Designing a nanobody against a CdiI immunity protein

The target is a CdiI immunity protein domain-containing protein from Melghirimyces algeriensis, possibly one domain of it: MTYIMAFYLKCGDVLLGTLYPDDTDFPWIYCQFEPTEHFEEVKPLFDQVCKLTEKDYEDAPDDWETAGRLLDEIHAKCQLIDDHGHQALIGQISGNEASLRLYT

The binder is a 116-residue nanobody that starts as: EVQLQASGGGLVQAGGSLRLSCAASRSSLSLFYMGWYRQAPGKQRELVASIIGADYLYYPDSVKGRFAISRDNAENTVYLQMNSLKPEDTAVYYCNTEDLKGREFWGQGTQVTVSS

Backbone model:
Amino acid sequence: MTYIMAFYLKCGDVLLGTLYPDDTDFPWIYCQFEPTEHFEEVKPLFDQVCKLTEKDYEDAPDDWETAGRLLDEIHAKCQLIDDHGHQALIGQISGNEASLRLYT
Amino acid sequence: EVQLQASGGGLVQAGGSLRLSCAASRSSLSLFYMGWYRQAPGKQRELVASIIGADYLYYPDSVKGRFAISRDNAENTVYLQMNSLKPEDTAVYYCNTEDLKGREFWGQGTQVTVSS
Repeated sequence: MTYIMAFYLKCGDVLLGTLYPDDTDFPWIYCQFEPTEHFEEVKPLFDQVCKLTEKDYEDAPDDWETAGRLLDEIHAKCQLIDDHGHQALIGQISGNEASLRLYT
Repeated sequence: EVQLQASGGGLVQAGGSLRLSCAASRSSLSLFYMGWYRQAPGKQRELVASIIGADYLYYPDSVKGRFAISRDNAENTVYLQMNSLKPEDTAVYYCNTEDLKGREFWGQGTQVTVSS
């Protein structure tokens, strides 16, 4: 039997959304994303990360550098934590899809 | 294309220290994942340190407290400070990076030999 695990994207004590694992390419986990109303505060940062990484790194390295700095800003403000208190790093969020990376 | 070059290896006596460097051709990769791995003859490659983003660090128990990863964004370089070296630390050391979508890039290795 497979456990269904969820990850919670929080900024301080504020829940921004829930990630439901859907597919895995270790150490990356790809998820369905269910935002709360509070996600709107950070949505522009995530949208810009997605736009800046539309082209492969080799074709747009400066855009990827900018996306990396934006993601660092997101990581400084927000945490991603599972049902058992384990942390992970949020990757991209677009629409109702998201990615996360395990620390290992 | 991203190019990684690991350097700083050499021969050192047990208990000594060594500092490895990993220079990247473009600075943008130091803003996400960078890892140090090692491989001894006949063994599988193993992670010994990683840094994600600004300051999220990981070390396995075998090197925790002895190895330290750091980076210098101005020099496009990530370092591995290795202290209290043991003969079992003898290996070829490699650095790698991952982009935001998980694609890996690997550098050439540098040999570290710790004599007893």

Numbering runs sequentially along each chain, with no antibody scheme. The target site spans helical residues, including Y57, W64, E65 and L71, strand residues, including W28, L89 and R101, and loop residues such as Y103. Nothing here is measured; all structures and binding outcomes are computed.

Is the S50F mutant worse at binding than the starting design? Prediction: yes, it is worse. Binder S50, in CDR2, only grazes target Y103. With phenylalanine there, the nanobody cannot be placed reliably, perhaps because the ring lacks room.

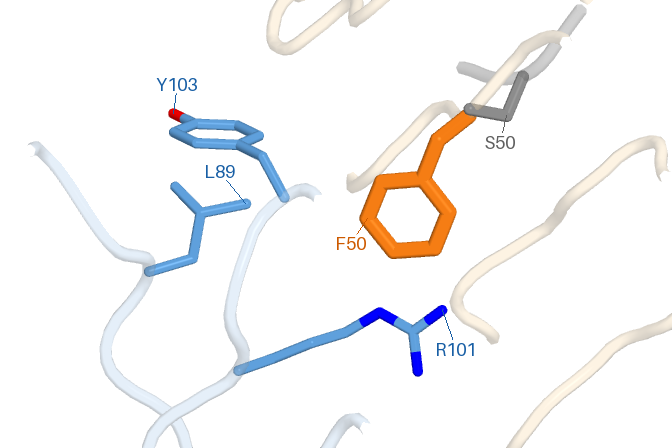
S50F near target L89, R101 and Y103, with the old side chain gray, the new one orange and target residues blue. In every panel, a dashed line is a polar contact in that particular model; only those that persist from model to model count as bonds in the text.

Is E98V affinity-enhancing, affinity-reducing or neutral? Prediction: strongly affinity-reducing. Binder E98, in CDR3, hydrogen-bonds to target W28 and forms a salt bridge with target R101. Valine's side chain can do neither, which probably explains why no convincing complex emerges.

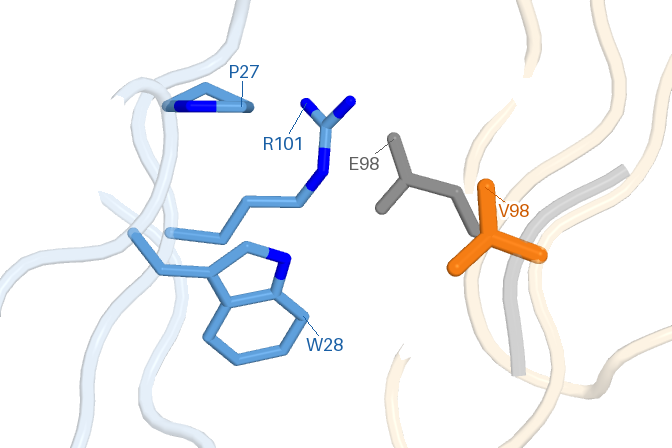
E98V laid onto the earlier pose, with target P27, W28 and R101.

Suppose Y58N is present. Does the nanobody become a poorer binder? Prediction: no, a better one, and this mutant becomes the running best. Binder Y58, in CDR2, brushes target Y103, while asparagine makes no lasting contact. Elsewhere, binder E1 gains a backbone hydrogen bond to target E58, and binder F32 and L100 meet target G91 and T53 respectively, although binder I52 leaves target L89. The benefit may therefore be indirect.

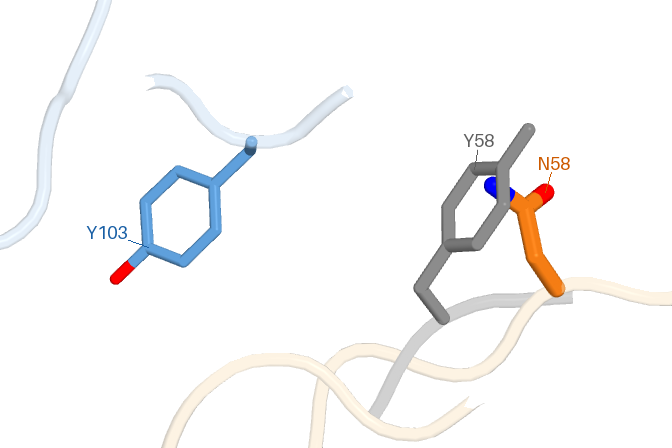
Y58N beside target Y103.

Does D55R/L57I make the nanobody bind better? Prediction: yes, binding goes up, and both edits are carried forward. Neither CDR2 position holds the target beforehand, and afterward R55 only skims target A76. The nanobody shifts, bringing its S27 and L29 against target E65 and its S30 against target Y57, while its V2 and F32 lose some packing. Arginine may suit this acidic helical region better than aspartate, but the two edits cannot be separated.

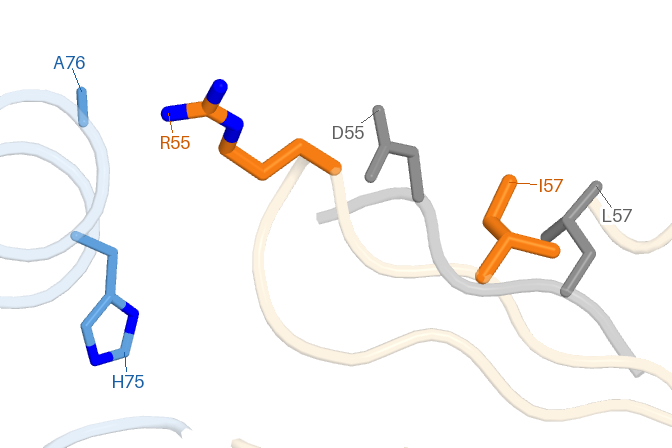
D55R/L57I with target H75 and A76.

Is L29G/M34V a gain, a loss or a wash? Prediction: a loss. Binder L29, in CDR1, rests against target E65, whereas glycine merely grazes target G68 and D72. Binder position 34 has no steady contact either way. In the shifted complex, binder F32 gains packing, but S30 and I52 lose some, and S27 loses its hydrogen bond to target E65. Either edit might unsettle the loop.

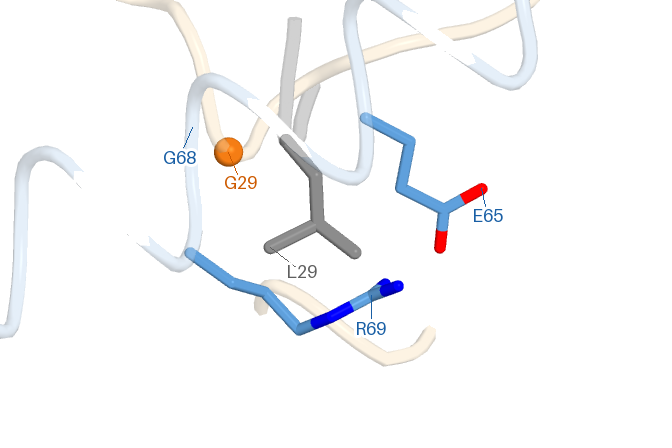
L29G with target E65, G68 and R69.

Is I52N/E98V worse at binding than the running best? Prediction: yes, far worse. Binder I52, in CDR2, lies against target L89 and R101, and the mutant has no dependable placement. Since E98V is very damaging alone, we learn little about asparagine at 52.

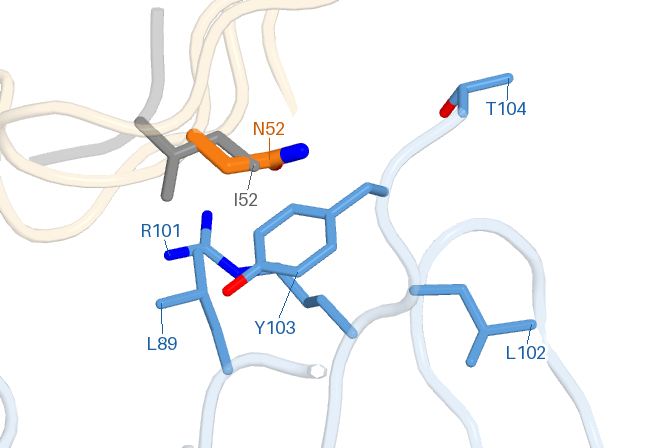
I52N with target L89, R101 and Y103.

How should we classify Y56W/R103K: affinity-enhancing, affinity-reducing or neutral? Prediction: sharply affinity-reducing. Binder Y56, in CDR2, hydrogen-bonds to the backbone of target H75 and presses against target H75, L89 and Y103. Binder R103, in CDR3, hardly reaches target W64. The mutant's position is uncertain; tryptophan may be too large for the tyrosine's place, though it is not tested alone.

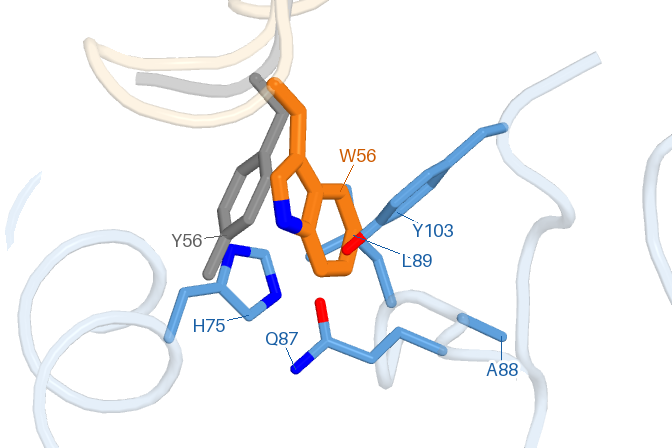
Y56W laid onto the earlier pose, with target H75, L89 and Y103.

Suppose the nanobody carries K101R/R103F. Is it a poorer binder? Prediction: yes, a much poorer one. Binder K101, in CDR3, hydrogen-bonds to the backbone of target T53 and lies along target T53 and W64. No reliable complex remains. Arginine keeps the charge but may spoil that geometry, or the new phenylalanine may disturb the loop.

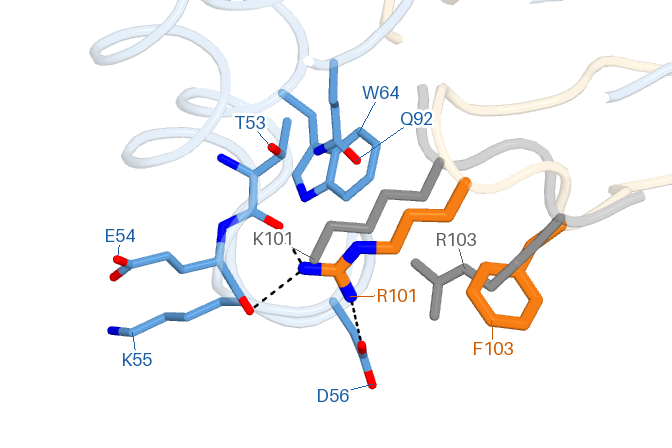
K101R/R103F with target T53, D56 and W64.

Does S27G/R103N improve binding? Prediction: no, it binds far worse. Binder S27, in CDR1, makes a backbone hydrogen bond to target Y57 and also hydrogen-bonds to target E65, while binder R103 is peripheral. The mutant cannot be placed with confidence. Glycine removes a hydroxyl and adds flexibility, a plausible cause, but R103N may contribute.

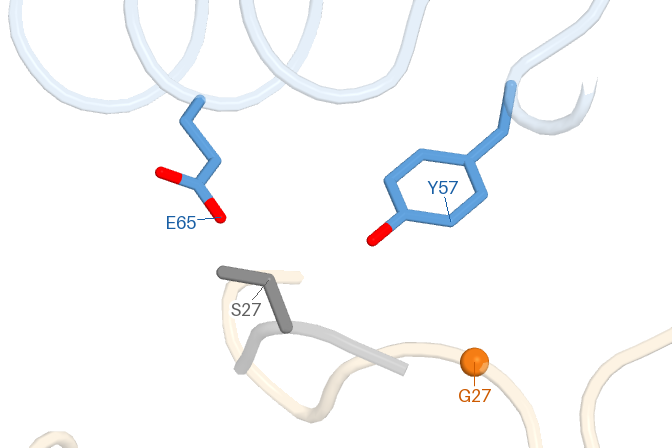
S27G laid onto the earlier pose, with target Y57 and E65.

What about S28L/I52L: gain, loss or wash? Prediction: a large gain, and both edits join the running best. Binder L52 keeps target L89 and R101 and adds target Y103, while position 28, in CDR1, has no stable contact before or after. Binder F32 regains target L89 and G91, and binder A54 meets target D72, although binder Y56 loses its hydrogen bond. Leucine's different branching may fit this surface better, but an indirect effect of L28 remains possible.

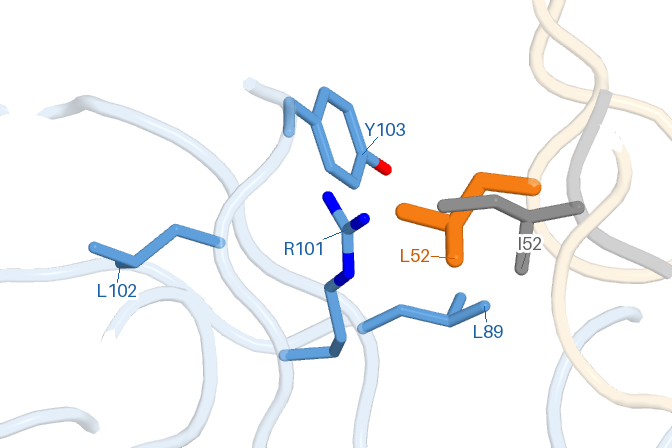
I52L with target L89, R101, L102 and Y103.

Does S30G/F32L bind worse than the running best? Prediction: yes, it does. Binder F32, in CDR1, spans target W28, L71, H75, L89, G91 and R101, and leucine retains only W28 and L89. Binder S30 sits against target Y57 and W64, whereas glycine just brushes W64. Binder L100 also loses target L71. Both smaller residues probably leave space unfilled.

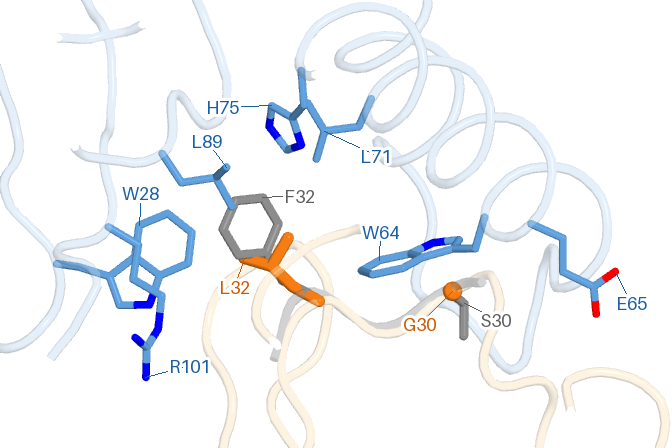
S30G/F32L with target W28, W64, L71, H75, L89 and R101.

Does L100Y enhance affinity, reduce it or leave it unchanged? Prediction: it reduces affinity. Binder L100, in CDR3, nestles against target W64, A67, G68 and L71. Tyrosine keeps these and adds a hydrogen bond to the G68 backbone, but binder F32 loses target L71 and G91. The new bond apparently fails to repay the disturbed packing.

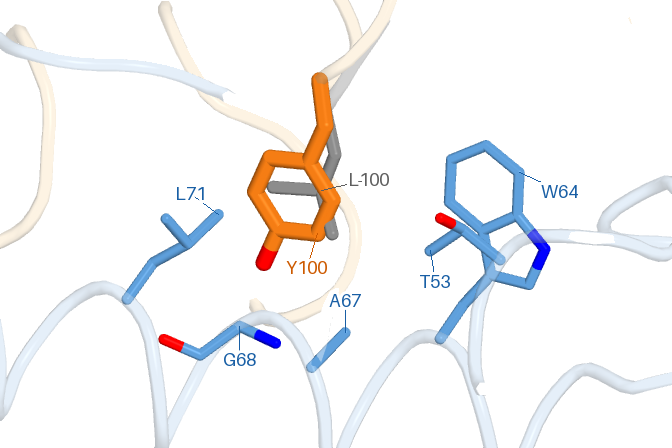
L100Y with target W64, A67, G68 and L71.

With Y56F/R103K, would the nanobody be a poorer binder? Prediction: no, about as good as before, and the running best stands. Binder F56 keeps target Y103 but loses L89, and binder K103 gives up faint contacts with target D56 and W64. The tyrosine hydroxyl seems dispensable by now. Tolerance of R103K here also points toward Y56W as the earlier problem, though the background differs.

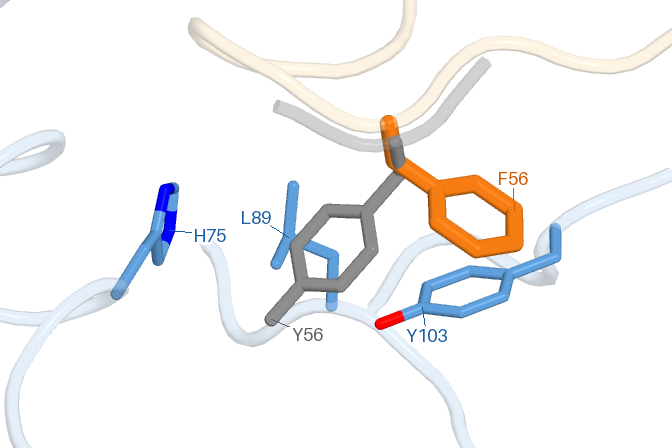
Y56F with target H75, L89 and Y103.

Does F32N/Y33L make binding better? Prediction: no, it makes it far worse. Binder F32 trades its broadly packed ring for a small polar group, and neighboring Y33 loses the ring that leans on target R101. No credible arrangement appears, plausibly for want of this aromatic packing, though neither edit is isolated.

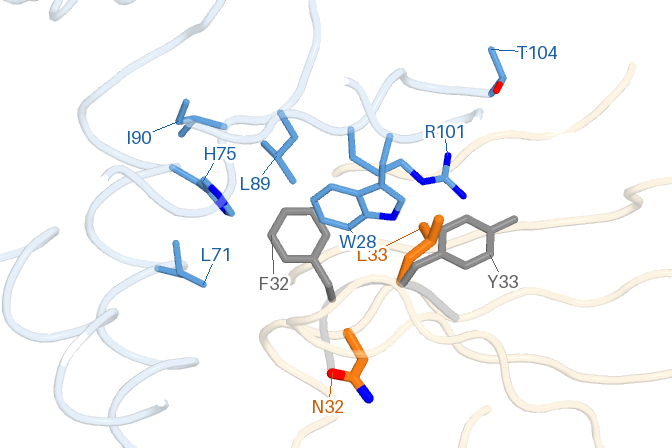
F32N/Y33L laid onto the earlier pose, with target W28, L71, L89 and R101.

Is R26D/G102L affinity-enhancing, affinity-reducing or neutral? Prediction: heavily affinity-reducing. Binder R26, in CDR1, lies against target Y57, and binder G102, in CDR3, lightly touches target W28. The mutant's placement is unresolved. Aspartate might be repelled by the acidic helical region, or leucine might strain a turn that needs glycine.

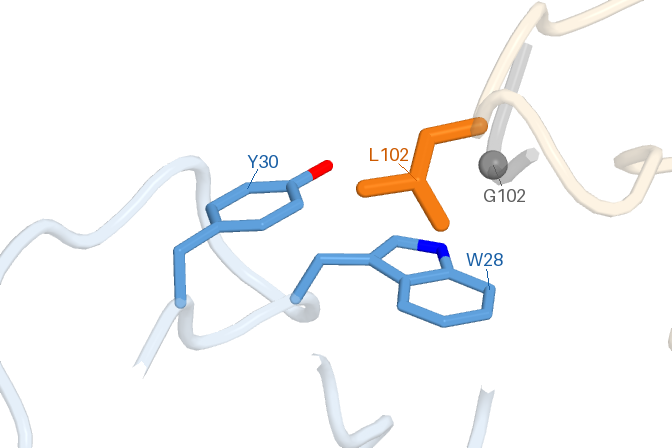
G102L laid onto the earlier pose, with target W28 and Y30.

Is S30F/D99P a gain, a loss or a wash? Prediction: a large loss. Binder S30 and CDR3 residue D99 both contact target W64, with S30 also meeting target Y57. No trustworthy complex results. Phenylalanine could crowd these rings, and proline could distort CDR3.

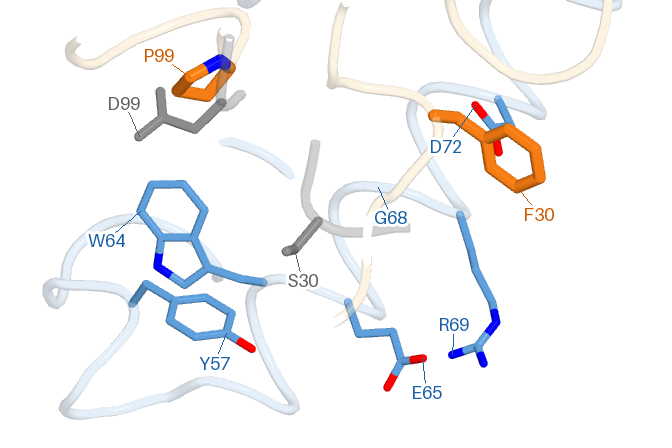
S30F/D99P laid onto the earlier pose, with target Y57, W64 and E65.

The best design overall carries S28L/I52L/D55R/L57I/Y58N and is predicted to bind far better than the start, with a confidently modelled interface: EVQLQASGGGLVQAGGSLRLSCAASRSLLSLFYMGWYRQAPGKQRELVASILGARYINYPDSVKGRFAISRDNAENTVYLQMNSLKPEDTAVYYCNTEDLKGREFWGQGTQVTVSS

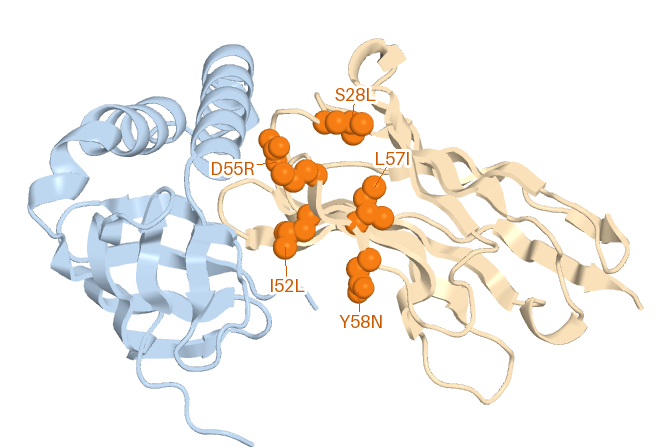
The final complex, with the target pale blue, the binder pale orange and the side chains changed from the start as orange spheres.

What, then, does this target want? Most clearly, the predictions favor glutamate at binder position 98, paired with target W28 and R101. Around it they favor hydrophobic side chains of fitting size: phenylalanine at 32 between the target's helical and strand surfaces, and leucine rather than tyrosine at 100 against target W64 and L71.

Paired edits add more tentative preferences on the binder: tyrosine at 33, leucine at 52, tyrosine or phenylalanine at 56, serines at 27 and 30, and lysine at 101 reaching target T53. Asparagine at 58 is favored without any steady contact of its own. The predictions discourage removing the E98 carboxylate or placing phenylalanine at 50, and, less certainly, putting glycines into CDR1 or extra bulk at binder positions 30, 56 and 102.